The target is an ABM domain-containing protein.

Target sequence: MVIEIATIYVKEEAEVEFVTDFAKGLEVLNRQPGCQGLRWGKRVEPELAYVLEVEWTNIEDHFNFRGTEDYVTFGGFFRQYLSQPPEVVHFEPDN

Starting nanobody, numbered sequentially along the chain: EVQLVESGGGLVQPGGSLRLSCAASGRTDRTLAMAWFRQAPGQEREFVAGIIFRDGKTLYADSVRGRFTNSRDNSKNTLYLQMNSLRAEDTAVYYCAATRDYILDIDDFYFGIDYWGQGTLVTVSS

Backbone model:
């Protein structure tokens, strides 16, 4: 099991649209093979950002998703609202 | 793990030509596209040219269209950038890049690069 943490930087003027459309995009992500669950929310610290946490069965399931047309569909819901590319890390939970 | 090694940079006069090479090695079986980016001093890294492996489609930034040709030698796992009619504004460090992302458009390259080379300097000067 691997946890993906994505930090998503959003244009200040587009936050309302981002929240609406990102939620629609997450339906694509939620149905992907190996996606065990996800949650997301607004980062508390300064500079507007959202954090997406995805539980993957293994890291290969995330990489397989990235190689599909669904990945472009997913990004197409919200990437126009981003102020910079997302920052993504993965970790293996200890427990 | 994919390693990318660029070569072919150098000093050239305006109107001249250079050919850049990028040798890819390691675990390349999941790589779906490769591209060239460049970065001039004080500027952000920008897309130059890309190739999508599934159909061989090539994509070019407007500023280089018609002057640069991106190509790939599958047998040597090598990406080439033929640069003709070079201009002073083409002066930059050129980076080879590779991705495991599904790519439809130039913007997709900006969001999904997994591996970068160290870069090769191209200087266009009279």
């Amino acid at each position: 099991m691997v946890i993906e943490i994505a930090t998503i930087y959003v244009k200040e003027e587009a936050e309302v649209e981002f929240v609406t459309d990102f939620a629609k995009g997450l339906e694509v992500l939620n149905r992907q093979p190996g996606c065990q669950g996800l949650r997301w929310g607004k980062r508390v610290e300064p500079e507007l950002a959202y954090v997406l946490e995805v539980e993957w069965t293994n890291i290969e399931d995330h990489f397989n998703f990235r190689g599909t047309e669904d990945y472009v569909t997913f990004g197409g819901f919200f990437r126009q609202y981003l102020s910079q590319p997302p920052e993504v890390v993965h970790f293996e939970p200890d427990n | 793990e994919v390693q990318l090694v660029e070569s072919g940079g150098g000093l050239v006069q305006p109107g001249g030509s250079l050919r850049l090479s990028c040798a890819a090695s390691g675990r390349t079986d999941r790589t779906l596209a490769m591209a060239w980016f460049r970065q001039a001093p004080g500027q952000e890294r920008e897309f130059v040219a890309g190739i999508i492996f599934r159909d061989g489609k090539t994509l070019y930034a407007d500023s280089v269209r018609g002057r640069f040709t991106n190509s790939r030698d599958n047998s040597k796992n090598t990406l080439y950038l033929q640069m003709n009619s070079l201009r002073a504004e083409d002066t930059a460090v050129y980076y080879c890049a590779a991705t495991r992302d599904y790519i439809l458009d130039i913007d997709d390259f900006y969001f999904g690069i997994d591996y970068w080379g160290q870069g090769t300097l191209v200087t266009v000067s009279s």

All structures and changes in binding described here are predictions, not measurements.

## Candidate 1: R30K

In the binder's CDR1 loop, R30 forms a salt bridge with target E60 and a hydrogen bond to target N64. Per the model, binding after R30K improves on the starting design, making this the current lead. K30 only grazes N64, while binder R100 gains a salt bridge with E60. The shorter lysine may leave room for that pairing.

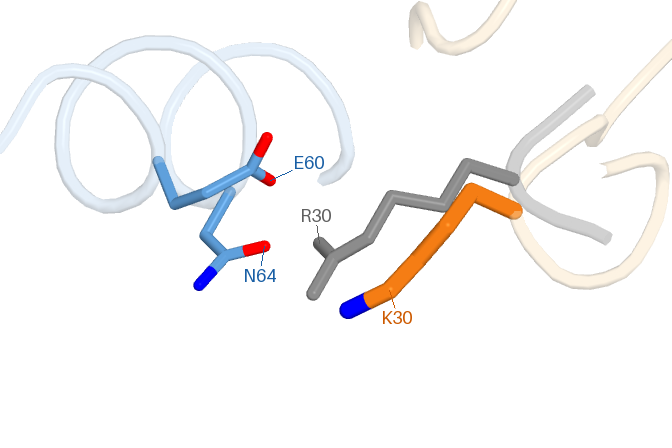
R30K beside target E60 and N64, with the old side chain gray, the new one orange and target residues blue. The close-ups each come from a single predicted structure, whose polar contacts are dashed; the discussion ignores those that don't recur across predictions.

## Candidate 2: D108M

D108, in the binder's CDR3 loop, makes a salt bridge with target R79. For predicted binding, D108M is very harmful, and it is dropped. No reliable complex emerges, so losing the charge pair is only a possible explanation, and one specific to this sequence.

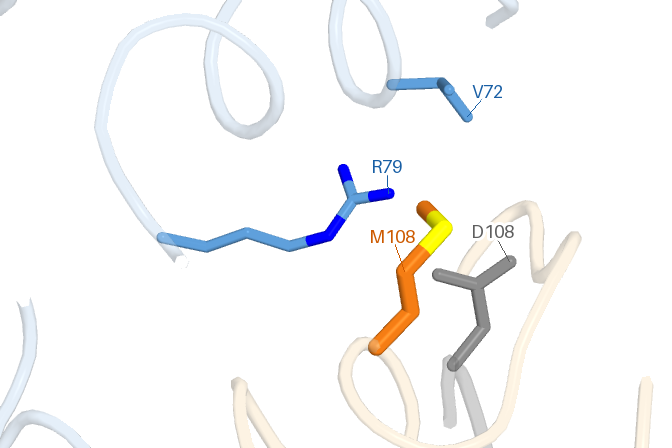
D108M near target V72 and R79.

## Candidate 3: L104V

Binder L104, in CDR3, rests against target V72. The L104V form is predicted to perform better than the current lead and replaces it. Valine keeps the V72 contact, suggesting that a compact hydrophobic side chain fits this spot more comfortably.

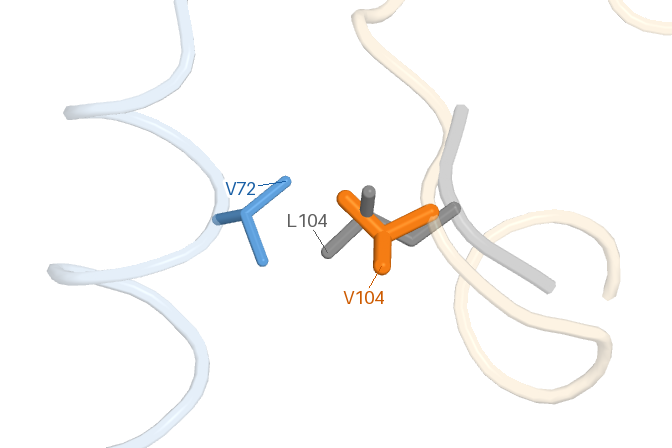
L104V beside target V72.

## Candidate 4: T31I

Binder T31, in CDR1, has no persistent contact with the target. With T31I, the binder is expected to bind as before, and the mutation is not kept. Isoleucine also stays out of contact, which probably explains why it matters so little.

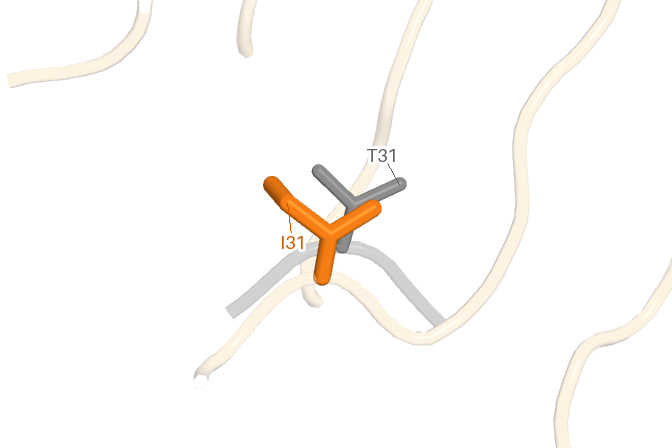
T31I, with no target residue near enough to draw.

## Candidate 5: R100G+D101Y

In CDR3, binder R100 pairs with target E60 and touches F63, while binder D101 pairs with target R66 and touches Y71. Carrying R100G+D101Y, the modelled complex appears far less stable than the current lead, which stays. The binder cannot be placed reliably. Two salt bridges are forfeited, glycine adds flexibility and tyrosine adds bulk, so either mutation could be responsible.

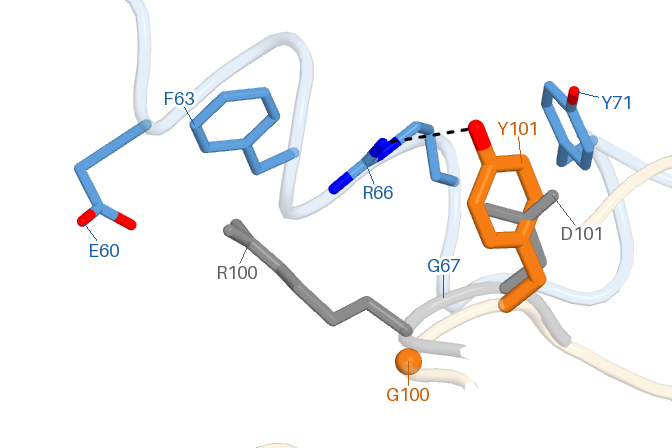
R100G+D101Y among target E60, F63, R66, G67 and Y71.

## Candidate 6: Y102H+F111A

Binder Y102 lies across target G67, T68, E69 and V72, hydrogen bonding to E69 and, backbone to backbone, to R66. Further along CDR3, F111 covers target R79, L82 and P85. Computed binding after Y102H+F111A falls sharply, and both are discarded. No dependable arrangement is found. Shrinking two aromatic side chains plausibly removes too much packing, though their separate effects are unknown.

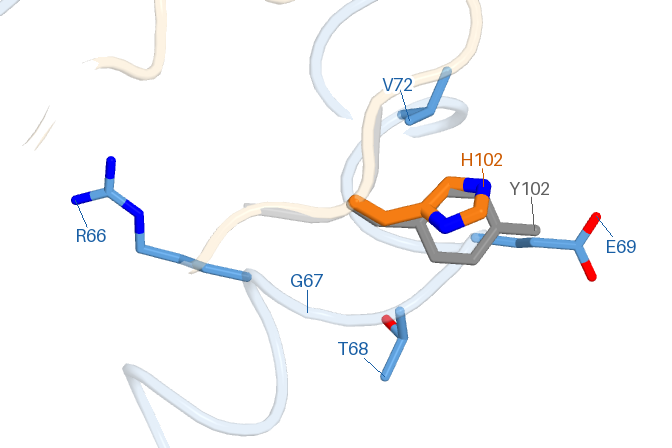
Y102H laid onto the earlier design's pose, with target R66, G67, T68, E69 and V72.

## Candidate 7: Y110R+F111W

In the binder's CDR3, Y110 just brushes target P85, and F111 sits against target R79, L82 and P85. For predicted binding, Y110R+F111W is inconsequential, and the current lead stands. R110 makes no lasting contact, while W111 extends to target Q84 and P86. The wider footprint brings no net gain here.

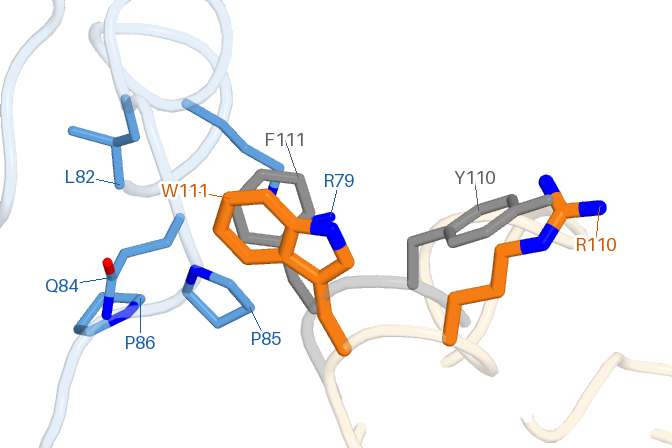
Y110R+F111W near target R79, L82, Q84, P85 and P86.

## Candidate 8: R100V

Binder R100, salt-bridged to target E60 and leaning on F63, now changes alone. The R100V form performs far worse than the current lead in the prediction and is rejected. It has no convincing bound position. Neither valine nor the earlier glycine offers arginine's reach or charge, suggesting that the link to E60 is an anchor.

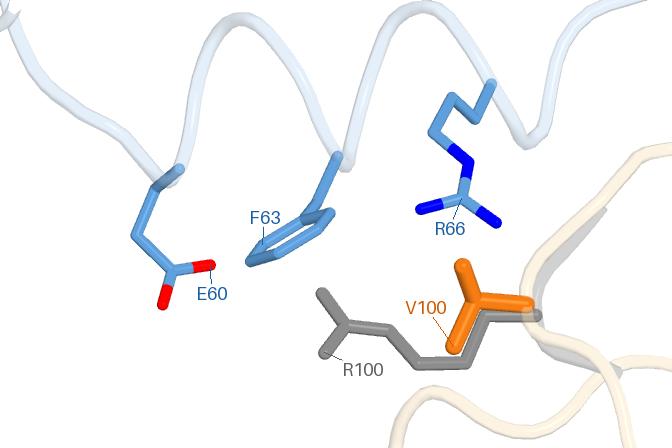
R100V near target E60, F63 and R66.

## Candidate 9: G56D+D108M

Binder G56, in CDR2, makes no regular target contact, and binder D108 pairs with target R79. With G56D+D108M, the binder is predicted to bind more readily, and both mutations are kept. D56 stays off the interface, while M108 settles against target Y71 and R79, trading a salt bridge for packing.

D108M alone fares very badly in candidate 2, but both L104V and G56D now accompany it. Either could change how methionine is accommodated, and the contacts do not reveal which.

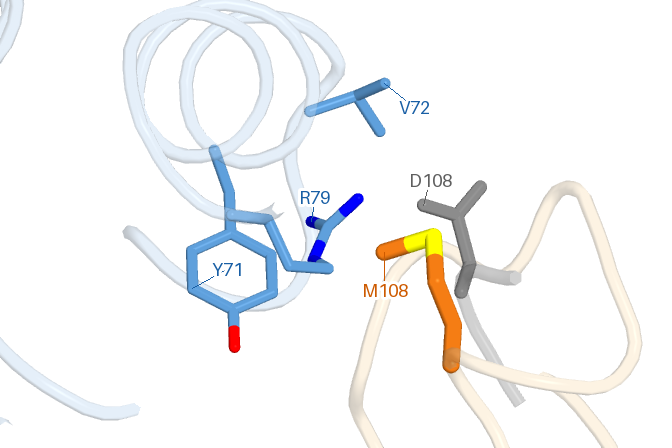
D108M among target Y71, V72 and R79.

## Candidate 10: D101V+Y110R+F111W

Binder D101 touches target R66 and Y71, forming a salt bridge with the former. Binder Y110 is now out of contact, and F111 meets target R79 and P85. Carrying D101V+Y110R+F111W, the modelled complex appears more stable, and this becomes the current lead.

V101 keeps both neighbors without the salt bridge, R110 remains free, and W111 adds target Q84 and P86. The neutral result in candidate 7 hints that valine's nonpolar packing helps, but the surrounding sequence has changed, so no single mutation earns the credit.

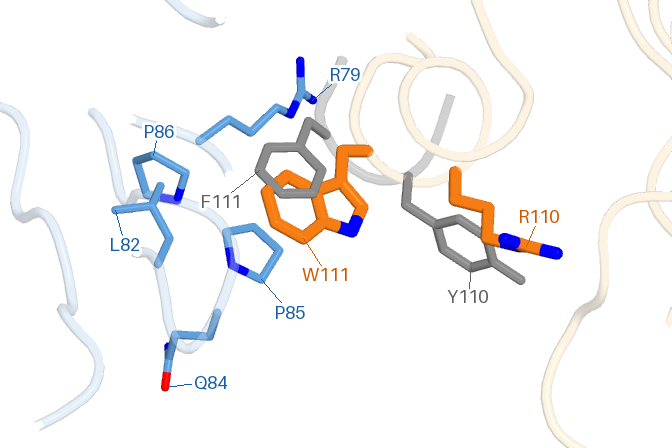
Y110R+F111W beside target R79, L82, Q84, P85 and P86.

## Candidate 11: M108D

Binder M108 now lies against target Y71. Per the model, binding after M108D moves downward, so methionine stays. Aspartate restores the salt bridge with target R79, but in this context packing against the tyrosine ring seems worth more. Salt bridges can yield little because both charges must give up contact with water.

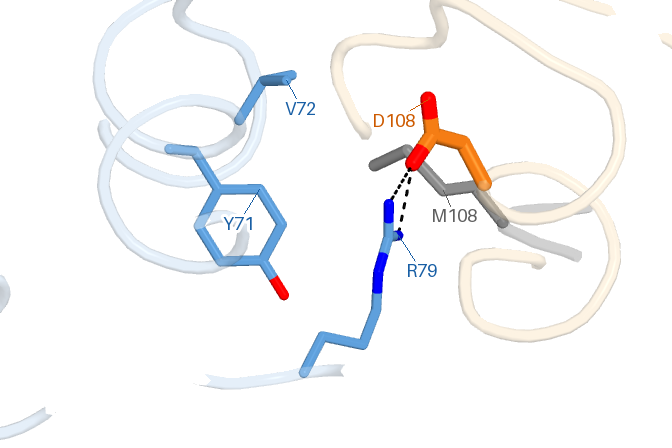
M108D near target Y71, V72 and R79.

## Candidate 12: Y102Q

Binder Y102 spans target G67, T68, E69 and V72 and shares a backbone hydrogen bond with R66. For predicted binding, Y102Q is harmful, and tyrosine is retained. Glutamine preserves that bond and much of the packing, adding hydrogen bonds to E69 and the G67 backbone. Binder R54 also pairs with E69, and binder M108 reaches target R79. These additions apparently cannot replace a broad aromatic face.

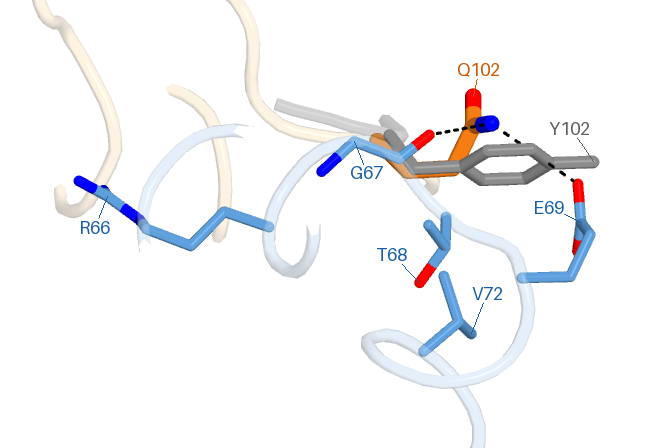
Y102Q among target R66, G67, T68, E69 and V72.

## Candidate 13: L32F

Binder L32, in CDR1, sits on target G67. The L32F form is predicted to perform far worse than the current lead and is set aside. Phenylalanine still touches G67, and binder K30 gains a salt bridge with target E60, so the contacts do not explain the drop. The rigid ring may be too bulky so near the target backbone.

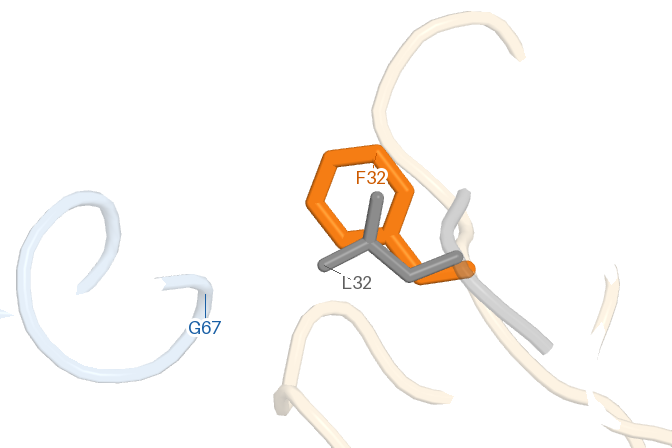
L32F beside target G67.

## Candidate 14: V101L+V104F

Binder V101 contacts target R66 and Y71, and binder V104 contacts target V72. With V101L+V104F, the binder is expected to bind much less readily, so both valines stay. No trustworthy complex results. Crowding is plausible because both side chains grow, and it fits the earlier preference for valine over leucine at 104, but neither mutation is isolated.

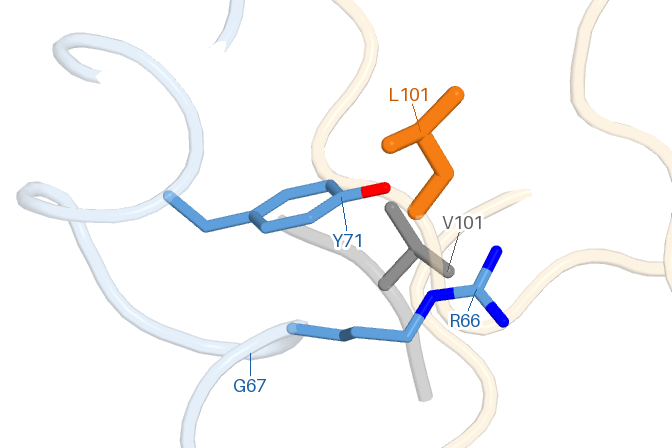
V101L near target R66, G67 and Y71.

## Candidate 15: D114E

Binder D114, late in CDR3, lightly touches target R66. Carrying D114E, the computed complex appears less stable than the current lead, and aspartate remains. Glutamate only skims target F63 and R66, while binder R100 gains contact with F63 and loses a hydrogen bond to target N64. The extra methylene may disturb how R100 sits.

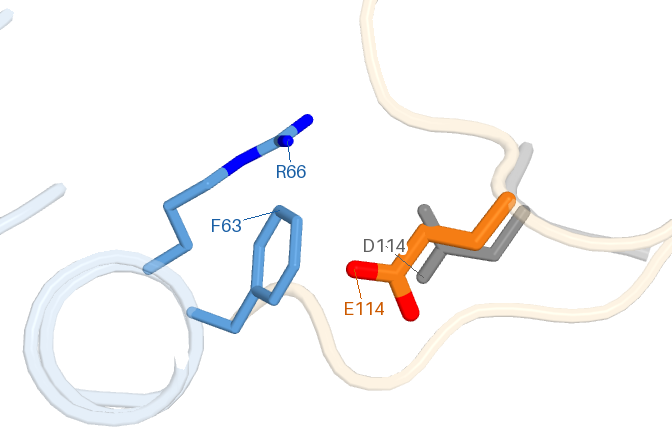
D114E near target F63 and R66.

## Candidate 16: D107N

Binder D107, in CDR3, makes marginal contact with target R79. Modelled binding after D107N moves neither up nor down, leaving the current lead in place. Asparagine has no persistent target contact, suggesting that the original one contributes little.

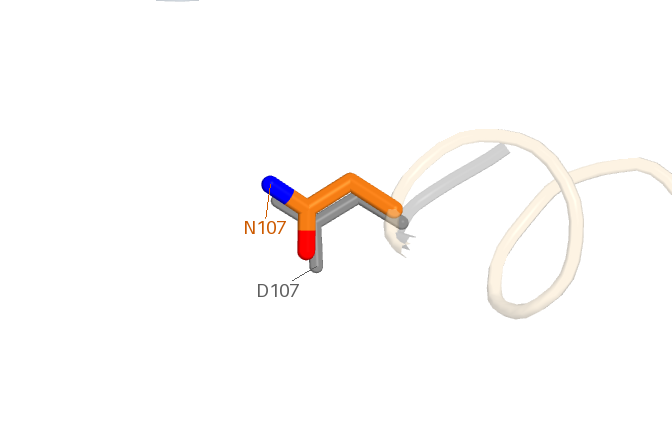
D107N, with no target residue close enough to show.

## Candidate 17: D107Q

The same binder D107, at the fringe of target R79, now becomes glutamine. For predicted binding, D107Q is beneficial, and it is kept. Q107 makes no lasting target contact, but binder K30 gains a salt bridge with target E60. The effect may be indirect. Charge removal alone cannot explain it, since asparagine removes the same charge.

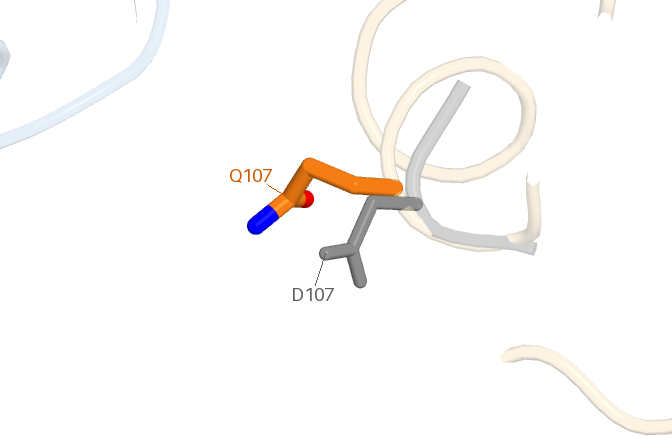
D107Q, with no target residue within drawing range.

## What the predictions favor

The best design overall is candidate 17, carrying R30K+G56D+D101V+L104V+D107Q+D108M+Y110R+F111W. It is predicted to bind far better than the starting design, with a confidently modelled interface.

Final sequence: EVQLVESGGGLVQPGGSLRLSCAASGRTDKTLAMAWFRQAPGQEREFVAGIIFRDDKTLYADSVRGRFTNSRDNSKNTLYLQMNSLRAEDTAVYYCAATRVYIVDIQMFRWGIDYWGQGTLVTVSS

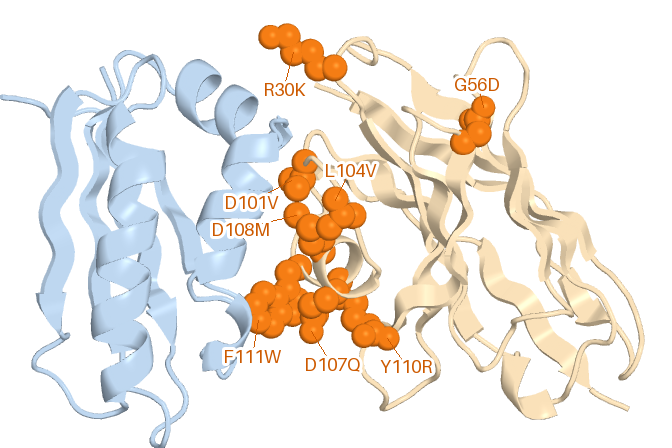
The final complex, with the target pale blue, the binder pale orange and side chains that differ from the start as orange spheres.

The predictions favor an interface carried mostly by CDR3. They prefer a long positive side chain at binder position 100, with R100 and K30 facing target E60 and N64. Acidic binder residues D114 and D105 pair with target R66 and R79, respectively, although D105 is never varied.

The preferred packing places binder Y102 across target G67 to E69 and V72, compact binder V101 against target R66 and Y71, and binder V104 on target V72. Binder L32 suits target G67, and binder M108 suits target Y71 and V72, though only in the later sequence context. An aromatic residue at binder position 111 covers the target patch around R79 and P85, with no proven advantage for tryptophan alone.

The predictions argue against stripping the binder of R100, replacing Y102 with a smaller polar residue, putting phenylalanine at 32, enlarging 101 and 104 together, or lengthening D114.